The surface covered by this nanobody consisted of two helical stretches and a short strand on the nucleoid-associated protein KQ51_00361 from Mycoplasmatota. It mixed charged and hydrophobic side chains with an exposed edge of backbone.

Target sequence: MNPSMMKKLQKMQKDMVSAQKELEASIFYGSAGGKMVTVEFTGDKRMQNVAIDPEAIESKEDIEMLQDTIIAAVNDCIKKIDQETESVMSQFTGGGIPGLF

Starting nanobody: QVQLQESGGGLVQPGSSLRLSCAASGFTFGDYRMHWVRQAPGKGPEWVSSISHDGDVINYATSVKGRFSISRDNPSKTLYLQMNSLRPEDSAVYYCAASPDFTGLGPGVEYDYRGQGTQVTVSS

All structures and binding effects described here were computed, and none was measured. Numbering runs sequentially along each chain and follows no antibody scheme. Substitutions were always in the binder, and target residues are labelled as such.

At the start, R33 in the binder's CDR1 formed a salt bridge with target E84. CDR2 lay along the target's strand, with backbone hydrogen bonds from D56 to target Y29 and from I58 to target I27. D56 also made a salt bridge with target K80. V57, I58, N59 and framework Y60 rested against target F28, Y29, S26 and I27, respectively. Each candidate was compared with the working design, the best sequence up to that point.

## Candidate 1: CDR2 and CDR3

Introducing D to I at position 56, L to T at 105 and P to N at 107 decreased predicted affinity. L105 and P107 had only grazed target E84 and E22, whereas D56 had paired with target K80. Isoleucine cannot form that salt bridge, a plausible cost, but the candidate could not be placed reliably on the target.

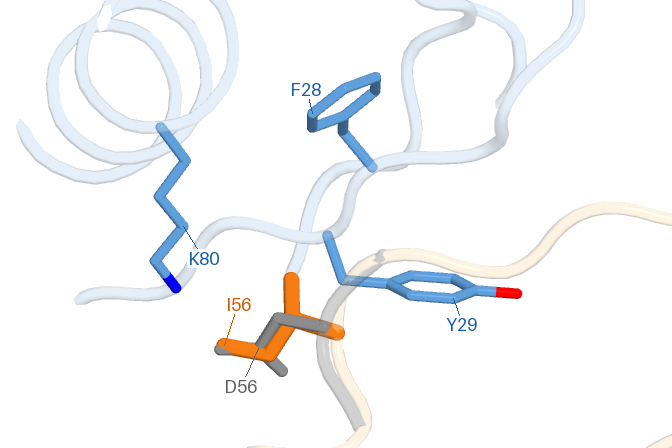
D to I at position 56, overlaid on the earlier pose near target F28, Y29 and K80, with the old side chain gray, the new one orange and target residues blue. These views use one predicted model apiece and draw its polar contacts as dashes; only those that persist from model to model count as bonds in the text.

## Candidate 2: three CDR2 neighbors

Once D to A at position 56, V to W at 57 and I to L at 58 were in the sequence, computed affinity was lower. No dependable pose emerged. Losing the charge opposite target K80 or crowding target F28 with tryptophan might have been responsible, but the effects could not be separated.

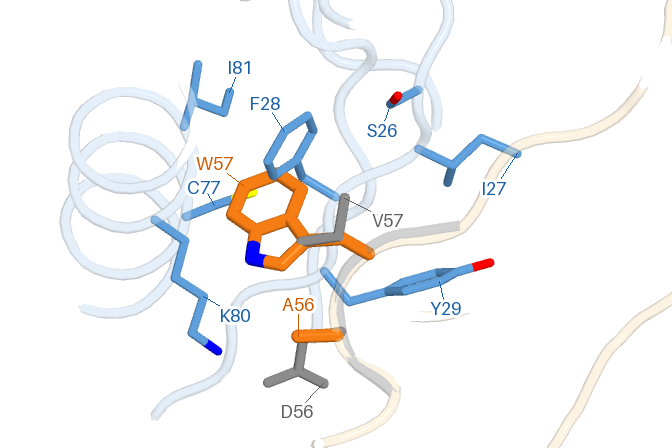
V to W at position 57 and D to A at 56, overlaid near target F28, Y29 and K80.

## Candidate 3: position 102

Per the model, F to K at position 102 probably did not alter affinity. Both side chains only brushed target S87, which suggested that neither contributed much in this setting. N59 gained a hydrogen bond to target S26 without evident benefit, and the starting sequence remained the working design.

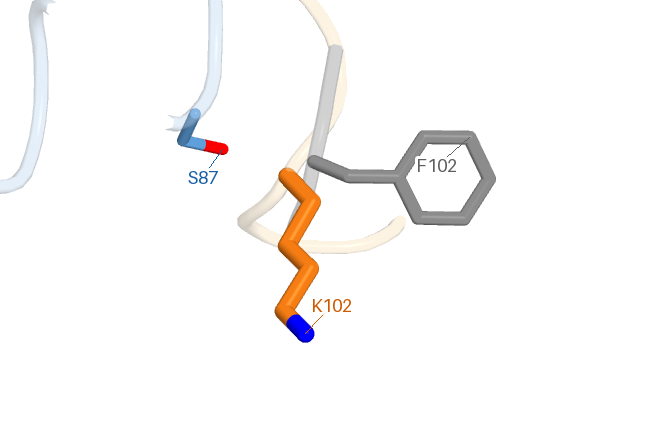
F to K at position 102, beside target S87.

## Candidate 4: positions 33 and 55

Introducing R to H at position 33 and G to W at 55 reduced modelled affinity and left the pose uncertain. Histidine is shorter than arginine and mostly neutral, so it would be a poor salt-bridge partner for target E84. Tryptophan also added bulk where glycine had skimmed target Y29.

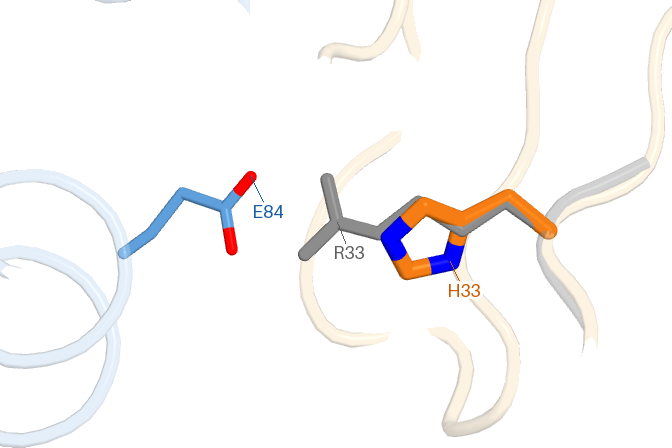
R to H at position 33, overlaid near target E84.

## Candidate 5: positions 55 and 59

With G to Y at position 55 and N to V at 59 in place, predicted affinity fell. The new contacts could not be established. Glycine may have allowed a tight turn near target Y29, and valine lacks the polar amide that asparagine had offered beside target S26.

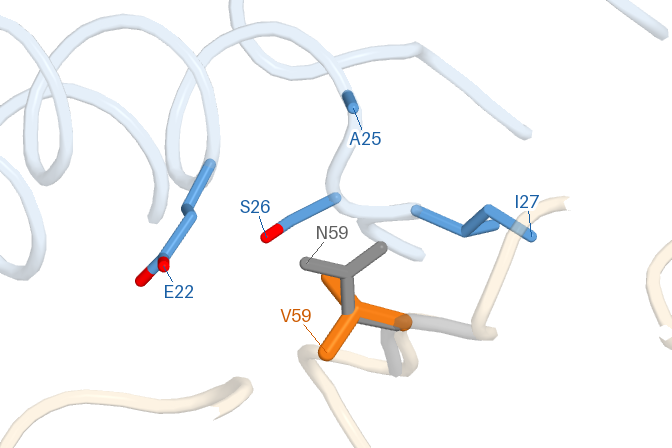
N to V at position 59, overlaid near target E22, A25, S26 and I27.

## Candidate 6: positions 58 and 59

According to the model, I to M at position 58 and N to Y at 59 probably lowered affinity. The original side chains had leaned on target Y29 and S26. A flexible methionine next to a large ring might have disturbed the strand pairing, though there was no trustworthy pose to confirm it.

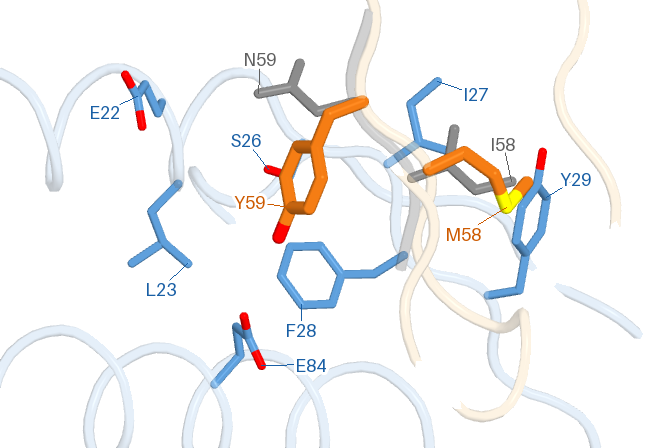
N to Y at position 59 and I to M at 58, overlaid near target S26, I27 and Y29.

## Candidate 7: positions 55 and 59 again

Introducing G to M at position 55 and N to T at 59 weakened predicted binding, and the binder's placement was unresolved. As in candidate 5, both the glycine near target Y29 and the amide near target S26 were gone. Keeping position 59 polar did not rescue this pair.

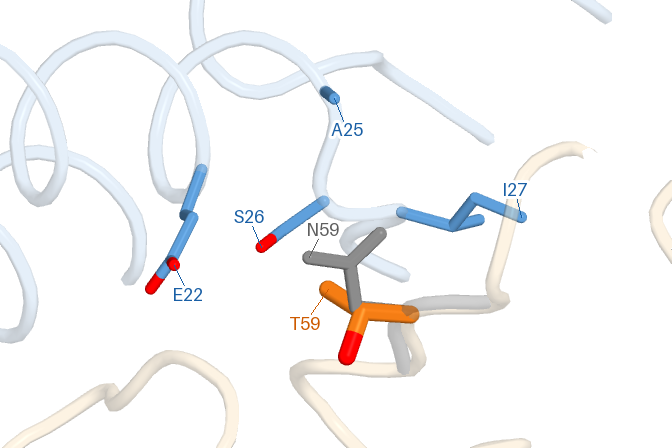
N to T at position 59, overlaid near target E22, A25, S26 and I27.

## Candidate 8: CDR1 and CDR2

Once R to H at position 33, D to I at 56 and I to N at 58 were present, expected affinity was lower. No reliable complex was obtained. The charged partners of target E84 and K80 and the hydrophobic neighbor of target Y29 had all been replaced, and any of them could have mattered.

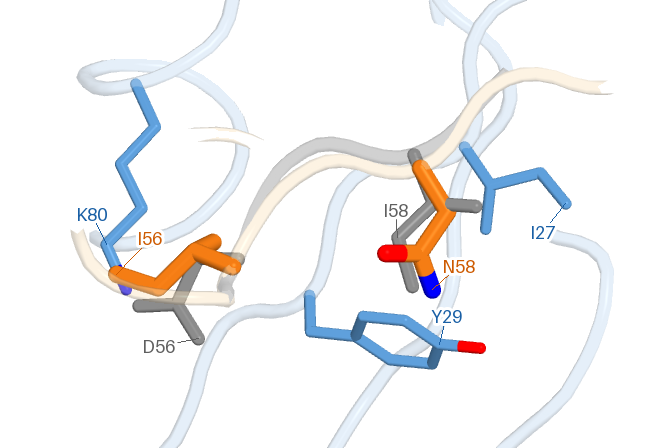
D to I at position 56 and I to N at 58, overlaid near target I27, Y29 and K80.

## Candidate 9: position 103

Per the model, T to E at position 103 probably lowered affinity. Threonine had made no lasting target contact and the new pose was uncertain, so contacts did not explain the result. Repulsion from nearby target E84 was one possibility.

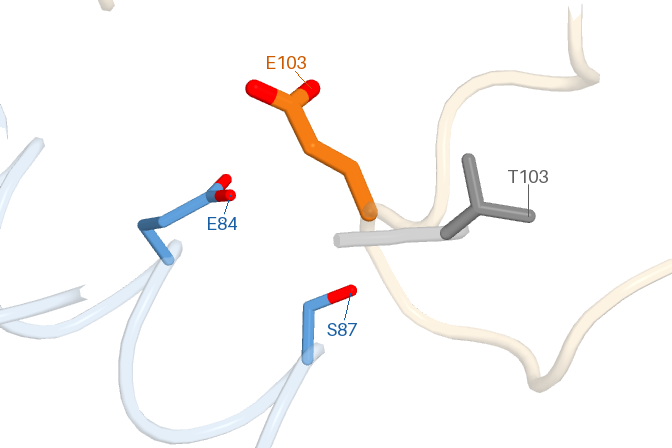
T to E at position 103, overlaid near target E84 and S87.

## Candidate 10: positions 58 and 59 again

Introducing I to T at position 58 and N to D at 59 decreased computed affinity. Threonine offered less hydrophobic surface to target Y29, and aspartate put a negative charge beside target S26, near the acidic target E22. Without a credible pose, both explanations remained guesses. The working design was still the starting sequence.

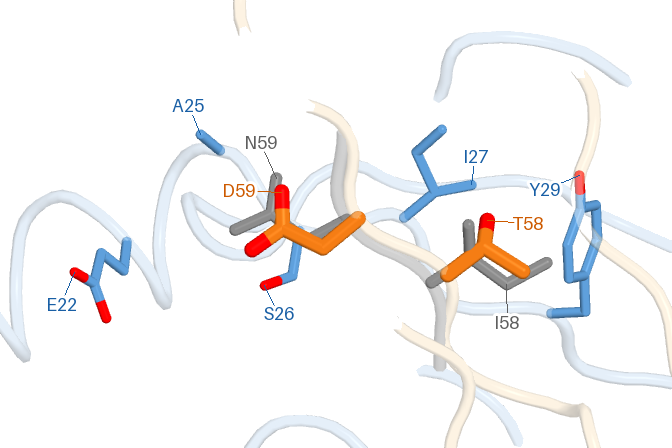
N to D at position 59 and I to T at 58, overlaid near target E22, S26 and Y29.

## Candidate 11: positions 57, 103 and 107

Once V to I at position 57, T to L at 103 and P to R at 107 were in the sequence, predicted affinity was higher. I57 kept valine's contact with target F28 and also reached target E84. L103 lightly touched target Q91, while R107 lay against target E22 and formed a salt bridge where proline had made only glancing contact.

Elsewhere, N59 gained a hydrogen bond to target S26, and L105 settled against target V88. Fuller packing and the new charge pair could both have helped. This candidate became the working design, with all three substitutions carried forward.

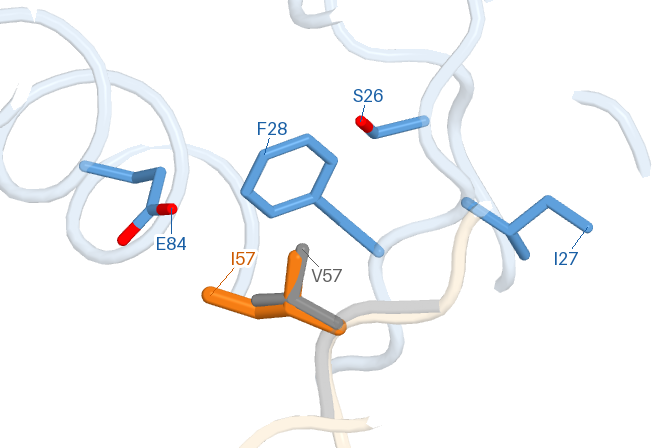
V to I at position 57, with target S26, I27, F28 and E84.

## Candidate 12: positions 33, 57 and 107

The model indicated that R to W at position 33, I to V at 57 and R to H at 107 probably lowered affinity sharply. It gave no convincing pose. The two arginines had bridged to target E84 and E22, so removing both likely left those acids without charged partners, while valine offered less bulk beside target F28.

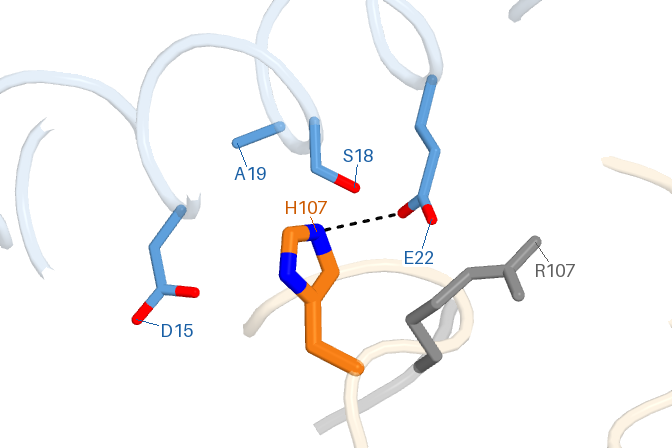
R to H at position 107, with target D15, S18, A19 and E22.

## Candidate 13: position 57

Introducing I to V at position 57 alone decreased predicted affinity. Valine still touched target F28 and E84, so the difference did not lie in the contact partners. Isoleucine's extra carbon presumably filled the space more snugly. This isolated reversal supported a role for I57 in candidate 11, and isoleucine stayed.

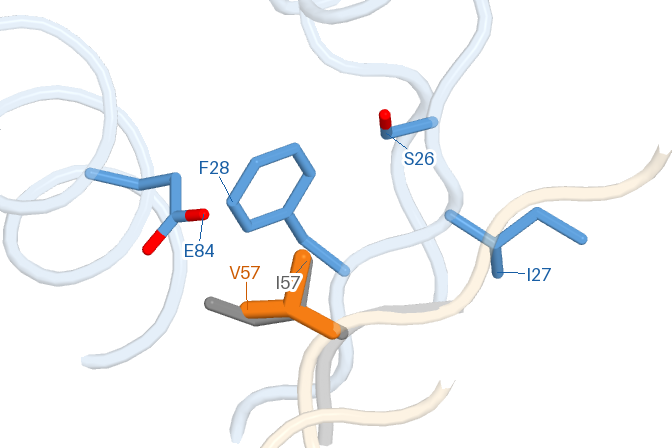
I to V at position 57, with target S26, I27, F28 and E84.

## Candidate 14: position 105

Once L to F at position 105 was in the sequence, modelled affinity was much higher. Leucine had contacted target A19 and V88, whereas phenylalanine nestled against target E22, L23 and V88. The broad ring probably fitted the surface between the two helices better.

Framework W47 also came to rest on target E22. Some contacts were given up: N59's hydrogen bond to the backbone of target E22, R107's packing against that residue, and Y60's contact with target I27. A better fit at one site evidently outweighed those losses, and this became the working design.

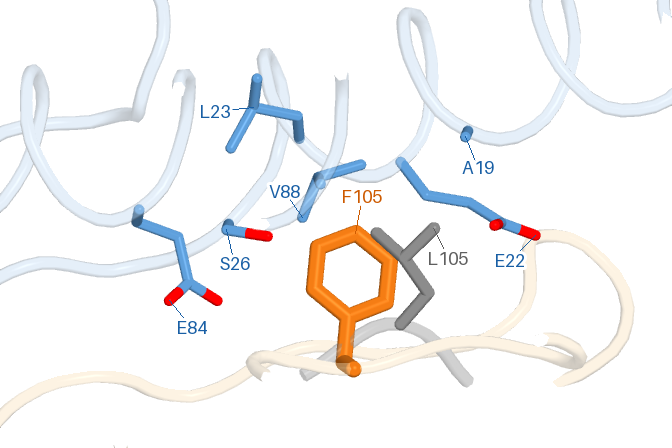
L to F at position 105, with target A19, E22, L23 and V88.

## Candidate 15: three CDR3 positions

Per the model, F to A at position 102, L to N at 103 and F to L at 105 probably cut affinity greatly. Position 102 lost a backbone hydrogen bond with target S87, and position 103 still grazed target S87 but no longer Q91. L105 touched target A19, E22 and V88 but missed L23.

W47 left target E22, although N59 and Y60 regained packing with target S26 and I27. Given candidate 14, losing the ring at 105 likely explained much of the drop.

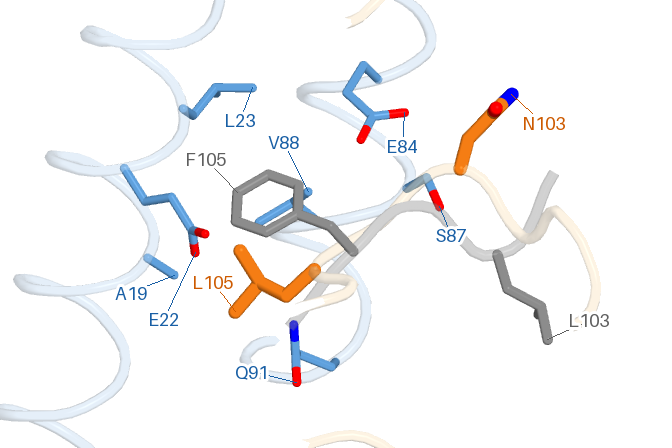
F to L at position 105 and L to N at 103, with target L23, S87, V88 and Q91.

## Candidate 16: position 33

Introducing R to N at position 33 greatly decreased predicted affinity. The salt bridge to target E84 vanished, the short, neutral asparagine found no stable partner, and the binder shifted. W47, D56 and F102 lost interactions with target E22, Y29 and S87, respectively, and new contacts from N59 and Y60 did not compensate. R33 therefore appeared to hold the wider interface in position.

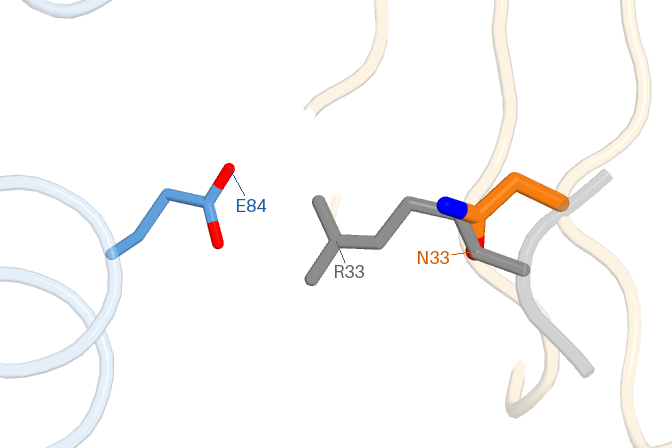
R to N at position 33, beside target E84.

## Candidate 17: positions 33 and 59

With R to K at position 33 and N to H at 59 in the sequence, computed affinity was lower. H59 preserved asparagine's hydrogen bonds to target S26 and E84 and added packing against both, but K33 scarcely reached target E84. This suggested that arginine's length and forked tip mattered as well as its charge, although a cost from histidine could not be excluded.

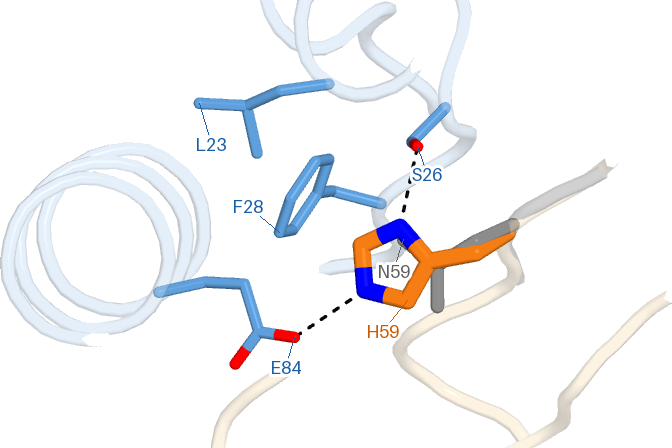
N to H at position 59, with target L23, S26, F28 and E84.

## Candidate 18: positions 103 and 105

According to the model, L to N at position 103 and F to K at 105 probably lowered affinity by a wide margin. The resulting pose was unreliable. L103 had merely skimmed target S87 and Q91, so the likelier cause was trading a ring for a charge beside the hydrophobic target L23 and V88.

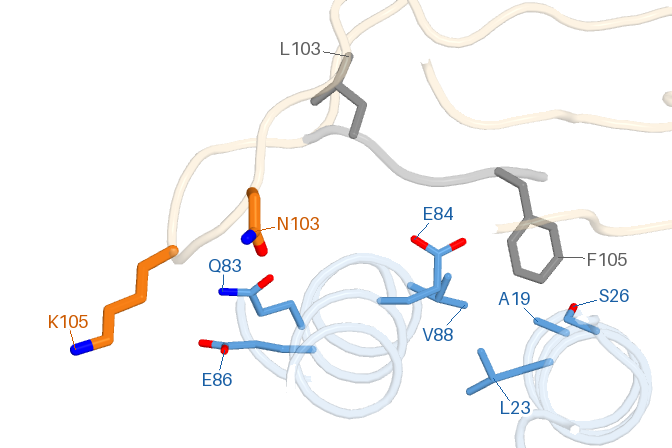
F to K at position 105 and L to N at 103, overlaid near target L23, E84 and V88.

## Candidate 19: positions 58 and 103

Introducing I to L at position 58 and L to T at 103 increased predicted affinity. L58 retained the backbone hydrogen bond to target I27 and added packing against it. T103, like leucine, only brushed target S87 and Q91, while F105 gained contact with target E84.

Leucine's shape may have suited the strand better, but neither substitution was tested alone, and L58 had also appeared in the lower-ranked candidate 2 with different neighbors. Both substitutions were kept.

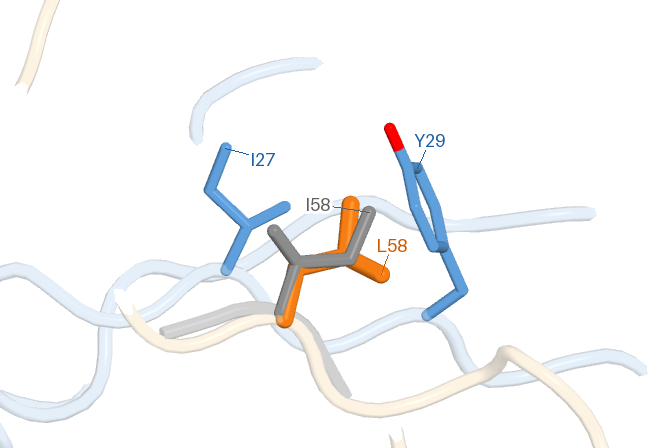
I to L at position 58, with target I27 and Y29.

## What the predictions favored

Candidate 19 was the best overall, with a confidently modelled interface and far higher predicted affinity than the start. It carried V to I at position 57, I to L at 58, L to F at 105 and P to R at 107, with position 103 back at threonine.

Final nanobody: QVQLQESGGGLVQPGSSLRLSCAASGFTFGDYRMHWVRQAPGKGPEWVSSISHDGDILNYATSVKGRFSISRDNPSKTLYLQMNSLRPEDSAVYYCAASPDFTGFGRGVEYDYRGQGTQVTVSS

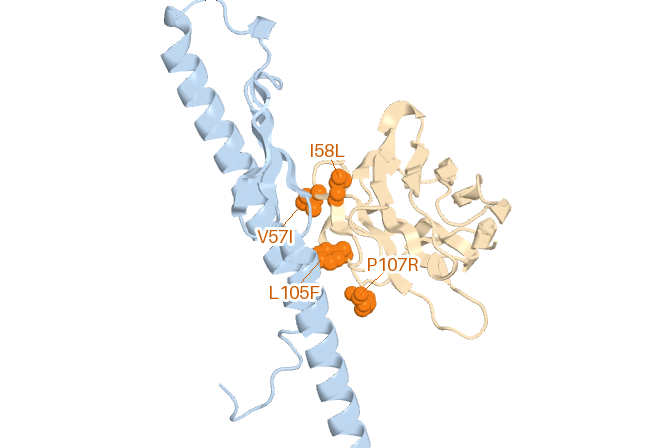
The whole final complex, with the target pale blue, the binder pale orange and side chains that differ from the start as orange spheres.

The predictions favored a binder that paired with the target's strand and set an aromatic ring against its helices. Along the strand, that meant backbone hydrogen bonds from positions 56 and 58, isoleucine at 57 against target F28, leucine at 58 against target I27, and asparagine at 59 bonding to target S26 and E84. On the helices, phenylalanine at 105 beside target L23 and V88 was strongly preferred to leucine. F102's backbone bond with target S87 and the framework contacts of W47 and K65 with target E22 and A25 completed the footprint.

Around these, the favored design matched the target's charges: arginine at 33 for target E84, aspartate at 56 for target K80 and arginine at 107 for target E22. The evidence was firmest for R33, since the other two changed only in combinations. The predictions argued against replacing R33, shrinking I57 or F105, or putting glutamate at 103. More tentatively, they also disfavored bulk in place of G55, loss of D56 or N59, and a charge at 105.